# Changing a minibinder against an antitoxin domain

The target is the antitoxin Xre/MbcA/ParS-like toxin-binding domain-containing protein from Rhodanobacteraceae.

Target sequence: MDLADNPHVKGVVQAVEAISGDRDKAVAWLQEPIATFGGKTALELVAECRTDDLLGYIQSFESGYVG

Starting minibinder sequence: SNELNREFALRLRERALKVIERVDDLDEEAKERAKRLVKGLANHFVNHPIPGMTLDAIISDFKSVLFLIDSPKLEREGAKEFERVKEEVERELQ

Predicted structure:
Amino acid sequence: MDLADNPHVKGVVQAVEAISGDRDKAVAWLQEPIATFGGKTALELVAECRTDDLLGYIQSFESGYVG
Amino acid sequence: SNELNREFALRLRERALKVIERVDDLDEEAKERAKRLVKGLANHFVNHPIPGMTLDAIISDFKSVLFLIDSPKLEREGAKEFERVKEEVERELQ
């Protein structure tokens, strides 16, 4: 699947890139297993239509700290 | 238990913060960003306990967040410290 063509994947990349400051790092992160989701990757979660759960996870370590 | 996992995440946070302060391949702005991310992830585990989460799984998520920070030293030293914290906690459970 081309990351540039999937709007859900693009949204996740944008959220992670806002954290990393580096698009290549953000894209690479999408393939990291996430233990919070039973070892699934960000790409697997998007494929399972769980993008909202994934974005909530990302937002929790991006913005939840401020509160 | 959920209480164990929350305490563990807080310990990983503290060790990660110390490693971040020690590394010499990040400037001060990058160190502050790294600290913010580590604190945010720790708060995630504290505020959203997940039943059945293992210590290794929590370490894996912390390592994944450190990966987003462009510091090979932080990645290596953070991973070592996370394993040390796990060993400490496991000894306390004996």
């Amino acid at each position: 699947m081309d990351l540039a063509d999937n709007p859900h994947v693009k949204g996740v990349v944008q959220a992670v890139e806002a954290i990393s400051g580096d698009r290549d790092k953000a894209v690479a992160w999408l393939q990291e297993p996430i233990a919070t989701f039973g070892g699934k990757t960000a790409l697997e979660l998007v494929a399972e239509c769980r993008t909202d759960d994934l974005l909530g996870y990302i937002q929790s370590f991006e913005s939840g700290y401020v509160g | 238990s959920n209480e164990l996992n929350r305490e563990f995440a807080l310990r990983l946070r503290e060790r990660a913060l110390k490693v971040i302060e020690r590394v010499d391949d990040l400037d001060e702005e990058a160190k502050e960003r790294a600290k913010r991310l580590v604190k945010g992830l720790a708060n995630h585990f504290v505020n959203h306990p997940i039943p059945g989460m293992t210590l290794d799984a929590i370490i894996s998520d912390f390592k994944s967040v450190l990966f987003l920070i462009d510091s090979p030293k932080l990645e290596r030293e953070g991973a070592k410290e996370f394993e040390r914290v796990k060993e400490e906690v496991e000894r306390e459970l004996q």

All structures and binding outcomes here are computed predictions, not measurements.

## Mutant 1: L37M and N47R

Problem: In binder helix 2, Leu37 rests against target Ile19 and Phe61, while Asn47 has no steady target contact. What do L37M and N47R do together?

Solution: The score is about level, so the starting sequence remains the working design. Met37 keeps both partners and adds a backbone-to-backbone hydrogen bond with target Phe61, while Arg47 finds no lasting partner. Binder Asp70 now lies near the like-charged target Asp22.

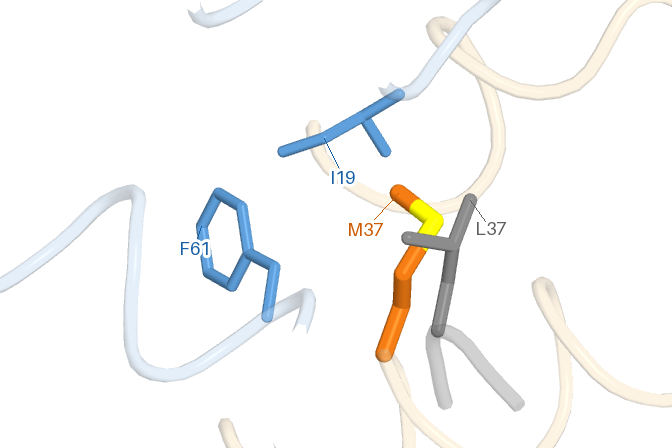
L37M beside target Ile19 and Phe61, with the old side chain gray, the new one orange and target residues blue. These views use one predicted model apiece and draw its polar contacts as dashes; a bond that most other predictions lack is treated as absent in the text.

## Mutant 2: L37M

Problem: Binder Leu37 touches target Ile19 and Phe61. How does L37M fare alone?

Solution: It is computed to be neutral and is not kept. Met37 touches the same pair, and binder Asp70 again approaches target Asp22. This hydrophobic patch seems to accept either side chain here.

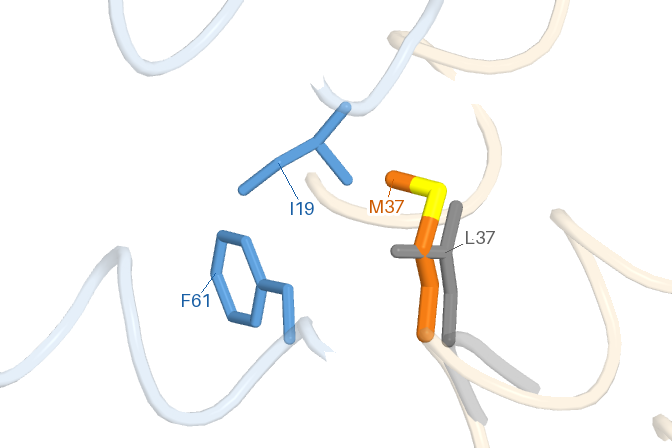
L37M with target Ile19 and Phe61.

## Mutant 3: L37M, S64G and D70A

Problem: Binder Leu37 contacts target Ile19 and Phe61, Ser64 in helix 3 hydrogen-bonds to target Trp29, and loop residue Asp70 lies against target Lys25. What follows from L37M, S64G and D70A?

Solution: This mutant is superior by the score and becomes the working design. Met37 adds target Ser20, Gly64 only grazes Trp29, and Ala70 meets Asp22 and Lys25. Among nearby shifts, binder Arg33 settles against target Ile19 and Ser20, and binder Leu68 trades Ser20 for Phe61. Removing a negative charge near target Asp22 may help, but no change can be credited alone.

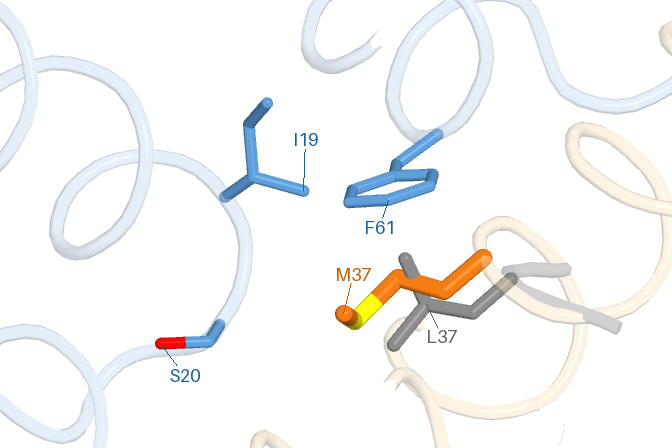
L37M with target Ile19, Ser20 and Phe61.

## Mutant 4: D61I

Problem: Asp61 in binder helix 3 hydrogen-bonds to the backbone of target Ala35 and Thr36 and to the Thr36 side chain. What does D61I do?

Solution: The change is computed to be strongly unfavorable and is dropped. No reliable bound arrangement emerges, probably because an isoleucine side chain cannot accept hydrogen bonds from this target loop.

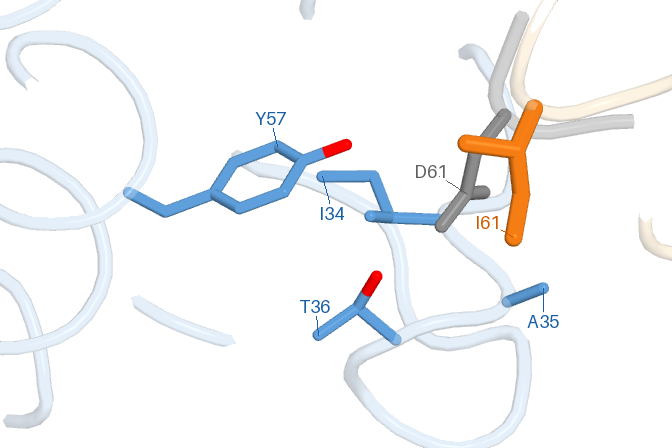
D61I with target Ile34, Ala35, Thr36 and Tyr57.

## Mutant 5: R36K and D61R

Problem: Arg36 in binder helix 2 touches target Glu62, and binder Asp61 bonds to target Ala35 and Thr36. How do R36K and D61R fare?

Solution: Far inferior by the score, the pair is discarded. The binder cannot be placed with confidence. R36K preserves charge, whereas D61R reverses it and replaces acceptors with donors, making it the likelier cause, though neither is tested alone.

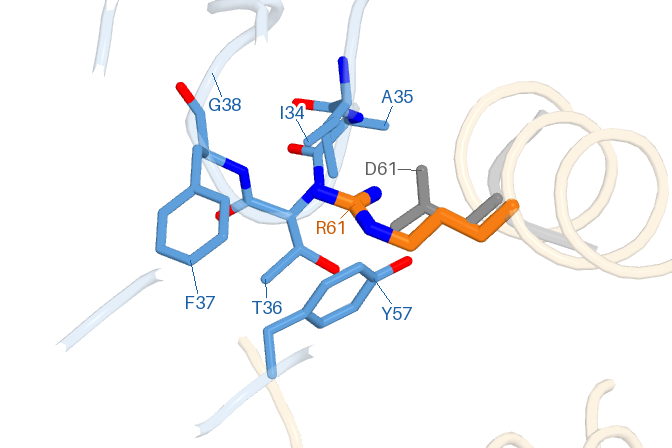
D61R, laid onto the earlier design's pose, near target Ala35, Thr36 and Tyr57.

## Mutant 6: D61V

Problem: Binder Asp61 both hydrogen-bonds to the target loop and leans on its Ala35. What happens with D61V?

Solution: The mutant is far inferior by the score, and the working design stands. Its binding geometry is uncertain. Valine is close to aspartate in size, which suggests that the missing carboxylate is what matters.

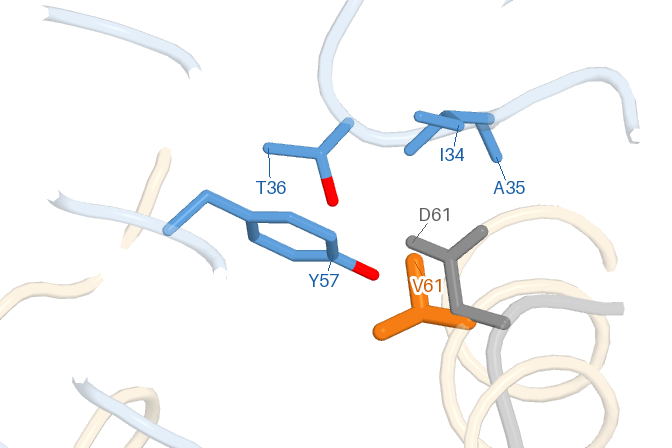
D61V with target Ile34, Ala35, Thr36 and Tyr57.

## Mutant 7: N47R

Problem: In the working design, Asn47 just brushes target Val66. What is the effect of N47R?

Solution: The score hardly moves, and the change is left out. Arg47 skims target Val66 and Gly67, apparently too lightly to matter.

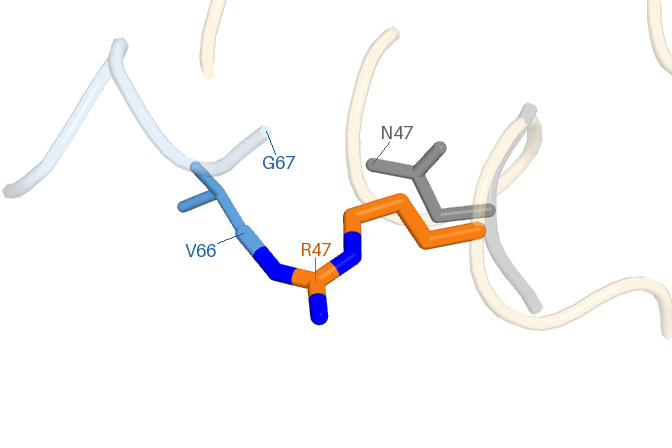
N47R with target Val66 and Gly67.

## Mutant 8: R33L, M53E and L68I

Problem: Arg33 in binder helix 2 contacts target Ile19 and bonds to the Ser20 backbone. Binder loop residue Met53 touches target Ala35, and Leu68 in helix 3 nestles among target Val16, Trp29 and Phe61. What do R33L, M53E and L68I bring?

Solution: Together they are computed to be highly unfavorable and are rejected. The modelled complex is too uncertain to read contacts from. A lost hydrogen bond, a charge beside target Ala35 or altered branching at binder position 68 could each contribute.

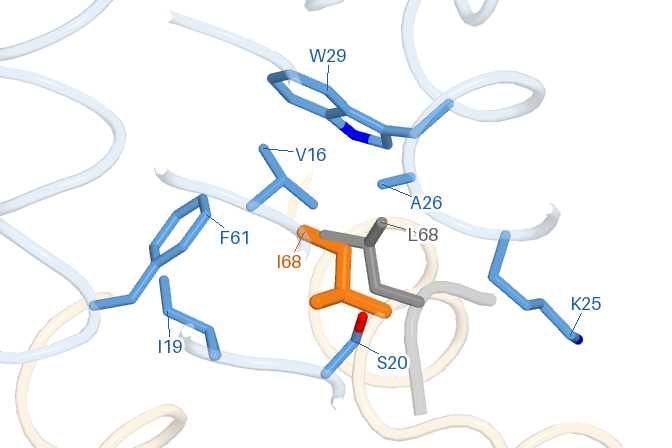
L68I among target residues including Val16, Trp29 and Phe61.

## Mutant 9: L41K

Problem: Leu41 in binder helix 2 lies against target Tyr57. How does L41K compare?

Solution: By the score it is far inferior, so leucine stays. No dependable placement is predicted, plausibly because burying a charged amine in this hydrophobic region is costly.

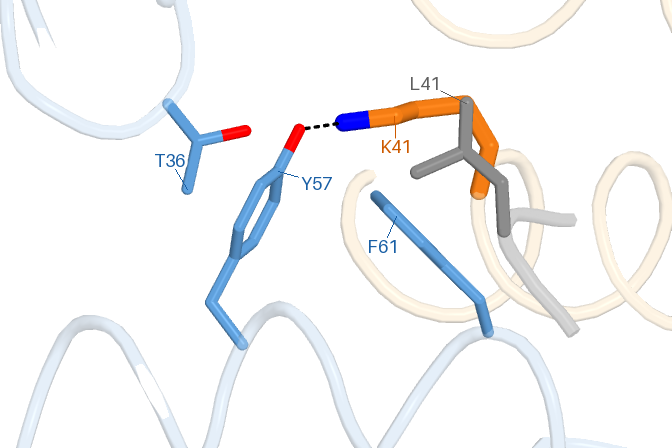
L41K with target Thr36, Tyr57 and Phe61.

## Mutant 10: R33P and L68Y

Problem: Binder Arg33 engages target Ile19 and Ser20, while binder Leu68 meets target Val16, Trp29 and Phe61. What comes of R33P and L68Y?

Solution: The combination is computed to be very unfavorable and is set aside. It yields no trustworthy complex. Proline may disturb helix 2, and tyrosine may crowd the leucine's site, but these effects cannot be separated.

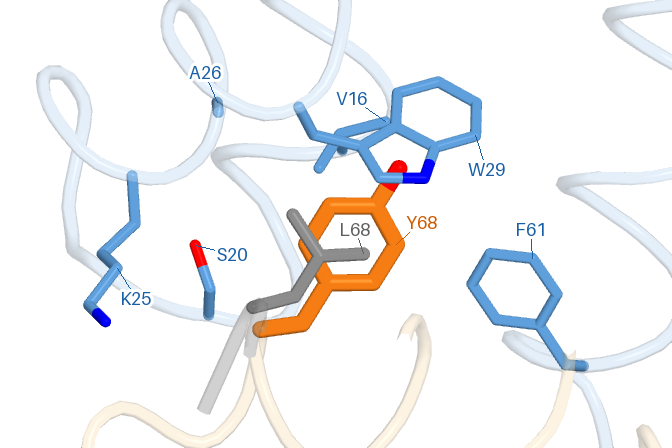
L68Y among target residues including Val16, Trp29 and Phe61.

## Mutant 11: N2L, H44F and D61E

Problem: On the binder, Asn2 in helix 1 has no regular target partner, His44 in helix 2 touches target Tyr57, and Asp61 bonds to target Ala35 and Thr36. How do N2L, H44F and D61E fare?

Solution: The mutant is inferior by the score and is not adopted. Leu2 remains unengaged, and Phe44 reaches target Thr36, Tyr57 and Ser60. Glu61 keeps the loop hydrogen bonds and adds one to target Tyr57, which binder Leu41 no longer touches. The longer acid may shift the packing, though any of the changes could be responsible.

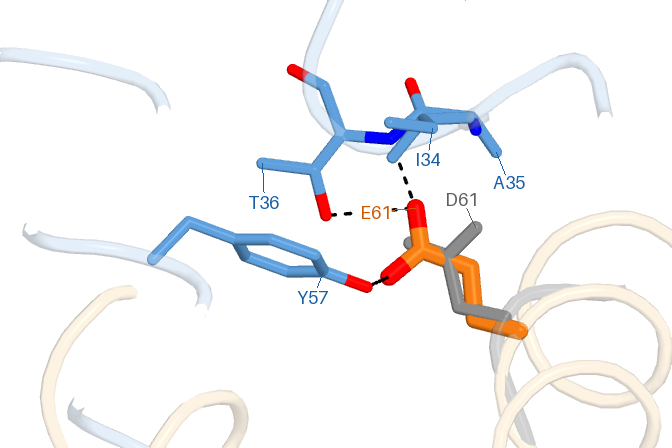
D61E with target Ile34, Ala35, Thr36 and Tyr57.

## Mutant 12: H44F

Problem: Binder His44 rests on target Tyr57. What does H44F do by itself?

Solution: It is computed to be favorable, and Phe44 joins the working design. The ring keeps target Tyr57 and adds Thr36 and Ser60, so a larger, less polar aromatic probably covers this surface better. In hindsight, D61E is the likely liability in mutant 11.

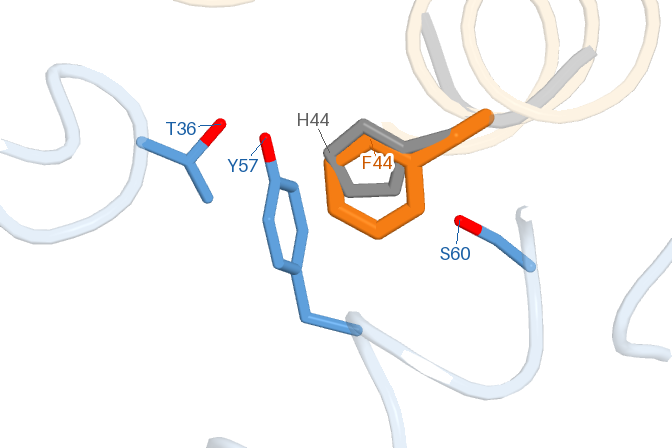
H44F with target Thr36, Tyr57 and Ser60.

## Mutant 13: M53L

Problem: From its binder loop, Met53 contacts target Ala35. What is the result of M53L?

Solution: Leucine is inferior by the score, so methionine is retained. Leu53 scarcely reaches target Ala35, suggesting that methionine's length and flexibility are useful here.

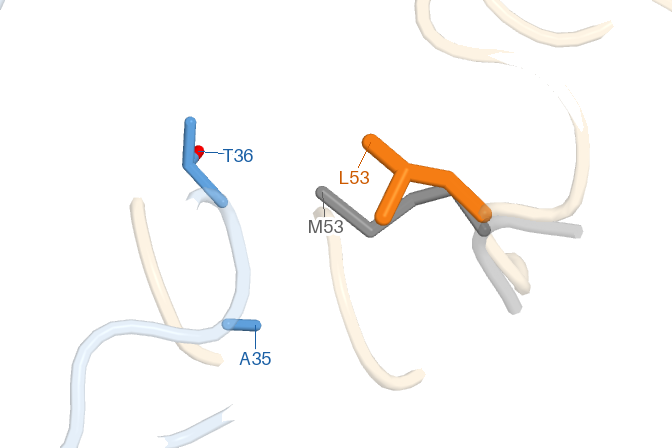
M53L with target Ala35 and Thr36.

## Mutant 14: F44I and M53L

Problem: Binder Phe44 covers target Thr36, Tyr57 and Ser60, and binder Met53 meets target Ala35. What happens with F44I and M53L?

Solution: This pair is computed to be strongly unfavorable and is dropped. Ile44 loses target Thr36, although Leu53 does contact Ala35 this time. Binder Arg33 moves its hydrogen bond from target Ser20 to Ile19. The decline exceeds that of M53L alone, so losing the broad ring probably adds to the cost.

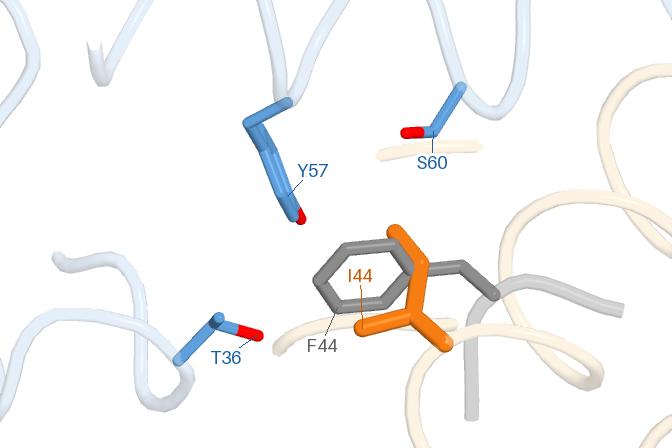
F44I with target Thr36, Tyr57 and Ser60.

## Mutant 15: I59V

Problem: Ile59 in binder helix 3 makes no sustained target contact. How does I59V compare?

Solution: It is roughly equivalent by the score, and the working design is unchanged. Val59 also stays off the target, which may explain the tolerance, although binder Met53 loses its contact with target Ala35.

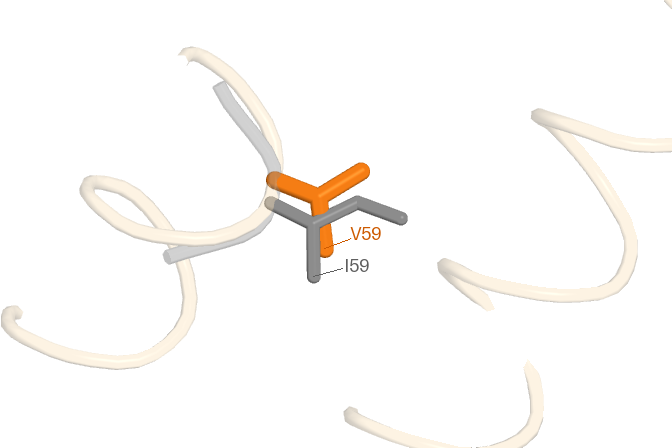
I59V, with no target residue close enough to draw.

## Mutant 16: M37L, V65L and P72E

Problem: On the binder, Met37 touches target Ile19, Ser20 and Phe61, Val65 in helix 3 also touches Phe61, and Pro72 in helix 4 has no steady partner. What do M37L, V65L and P72E do?

Solution: The result is far inferior by the score, and none is kept. Leu37 exchanges target Ser20 for Glu62, while Leu65 still meets Phe61. Binder Leu68 shifts from target Phe61 to Ile19 and Ser20, binder Arg33 loses its hydrogen bond, and binder Ala70 leaves target Asp22. Extra bulk at position 65 might displace its neighbors, but that change is not isolated.

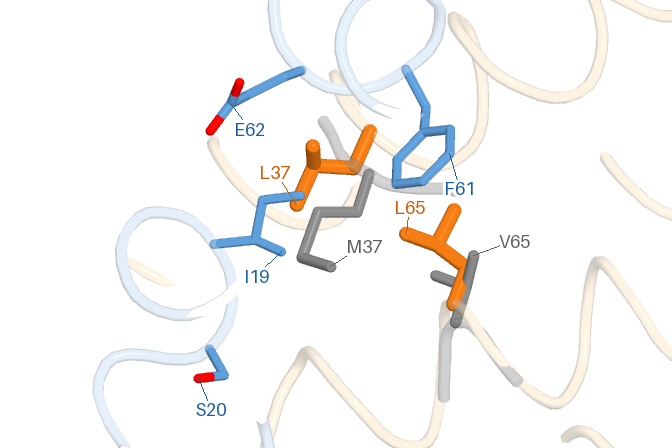
M37L and V65L with target Ile19, Ser20, Phe61 and Glu62.

## Mutant 17: R33S

Problem: Binder Arg33 lies along target Ile19 and Ser20, hydrogen-bonding to the latter's backbone. What follows from R33S?

Solution: Serine is computed to be highly unfavorable, so arginine stays. Ser33 holds no target contact, binder Met37 loses target Ser20, and binder Ala70 loses target Asp22, despite some new contacts elsewhere. Serine is probably too short to reach the backbone at the end of this target helix.

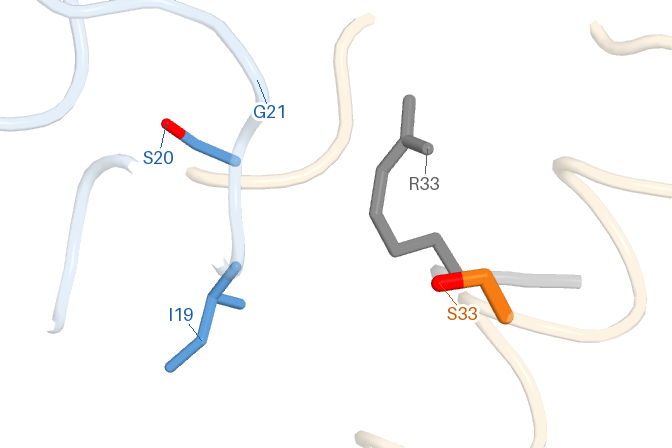
R33S with target Ile19, Ser20 and Gly21.

## Mutant 18: N47R and A57G

Problem: Binder Asn47 now has no consistent target contact, and Ala57 in binder helix 3 only grazes target Ala35. How do N47R and A57G fare?

Solution: Far superior by the score, this mutant becomes the working design. Arg47 brushes target Gly64, Gly57 grazes Ala35, and binder Asp61 gains contact with target Ile34. N47R is neutral in earlier designs, so glycine may help by letting the target loop settle closer. A57G is never tried alone, however, and these small contact differences do not explain so large a gain.

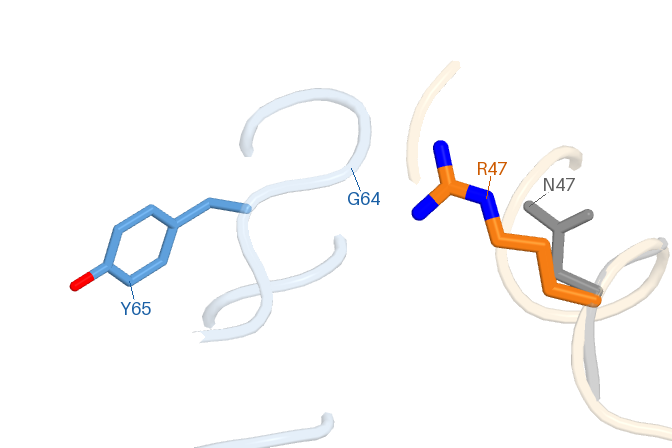
N47R with target Gly64 and Tyr65.

## The resulting design

Mutant 18 is the best overall and is far superior to the start by the score. It carries L37M, H44F, N47R, A57G, S64G and D70A, and its interface is predicted with confidence.

Final sequence: SNELNREFALRLRERALKVIERVDDLDEEAKERAKRMVKGLANFFVRHPIPGMTLDGIISDFKGVLFLIASPKLEREGAKEFERVKEEVERELQ

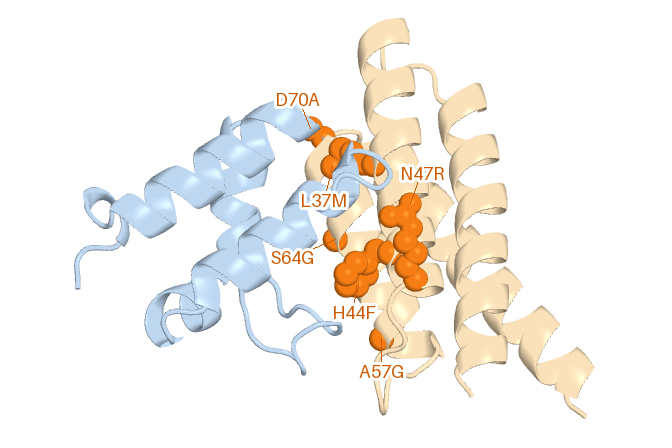
The final complex, with the target pale blue, the binder pale orange and side chains that differ from the start as orange spheres.

## What this target wants from a binder

The predictions favor hydrophobic packing flanked by polar anchors. One anchor is binder Asp61, a short acid that hydrogen-bonds to the target loop at Ala35 and Thr36. Another is binder Arg33, a long donor that reaches the backbone of target Ser20.

Between them, the favored binder has aromatic Phe44 and nonpolar Leu41 against target Tyr57, with Met37, Val65 and Leu68 around target Phe61 and flexible Met53 beside target Ala35. Binder Phe67 on target Trp29 and the salt bridge from binder Glu75 to target Lys25 are also present, though never varied. Small residues at binder positions 57, 64 and 70, like Met37 and Arg47, are favored only as parts of combinations.

The predictions argue against hydrophobic replacements for binder Asp61, a short side chain at 33, lysine at 41 and leucine at 53. Arginine or glutamate at 61, isoleucine at 44, leucine at 65, and isoleucine or tyrosine at 68 also warrant caution, although each is tried only alongside other changes.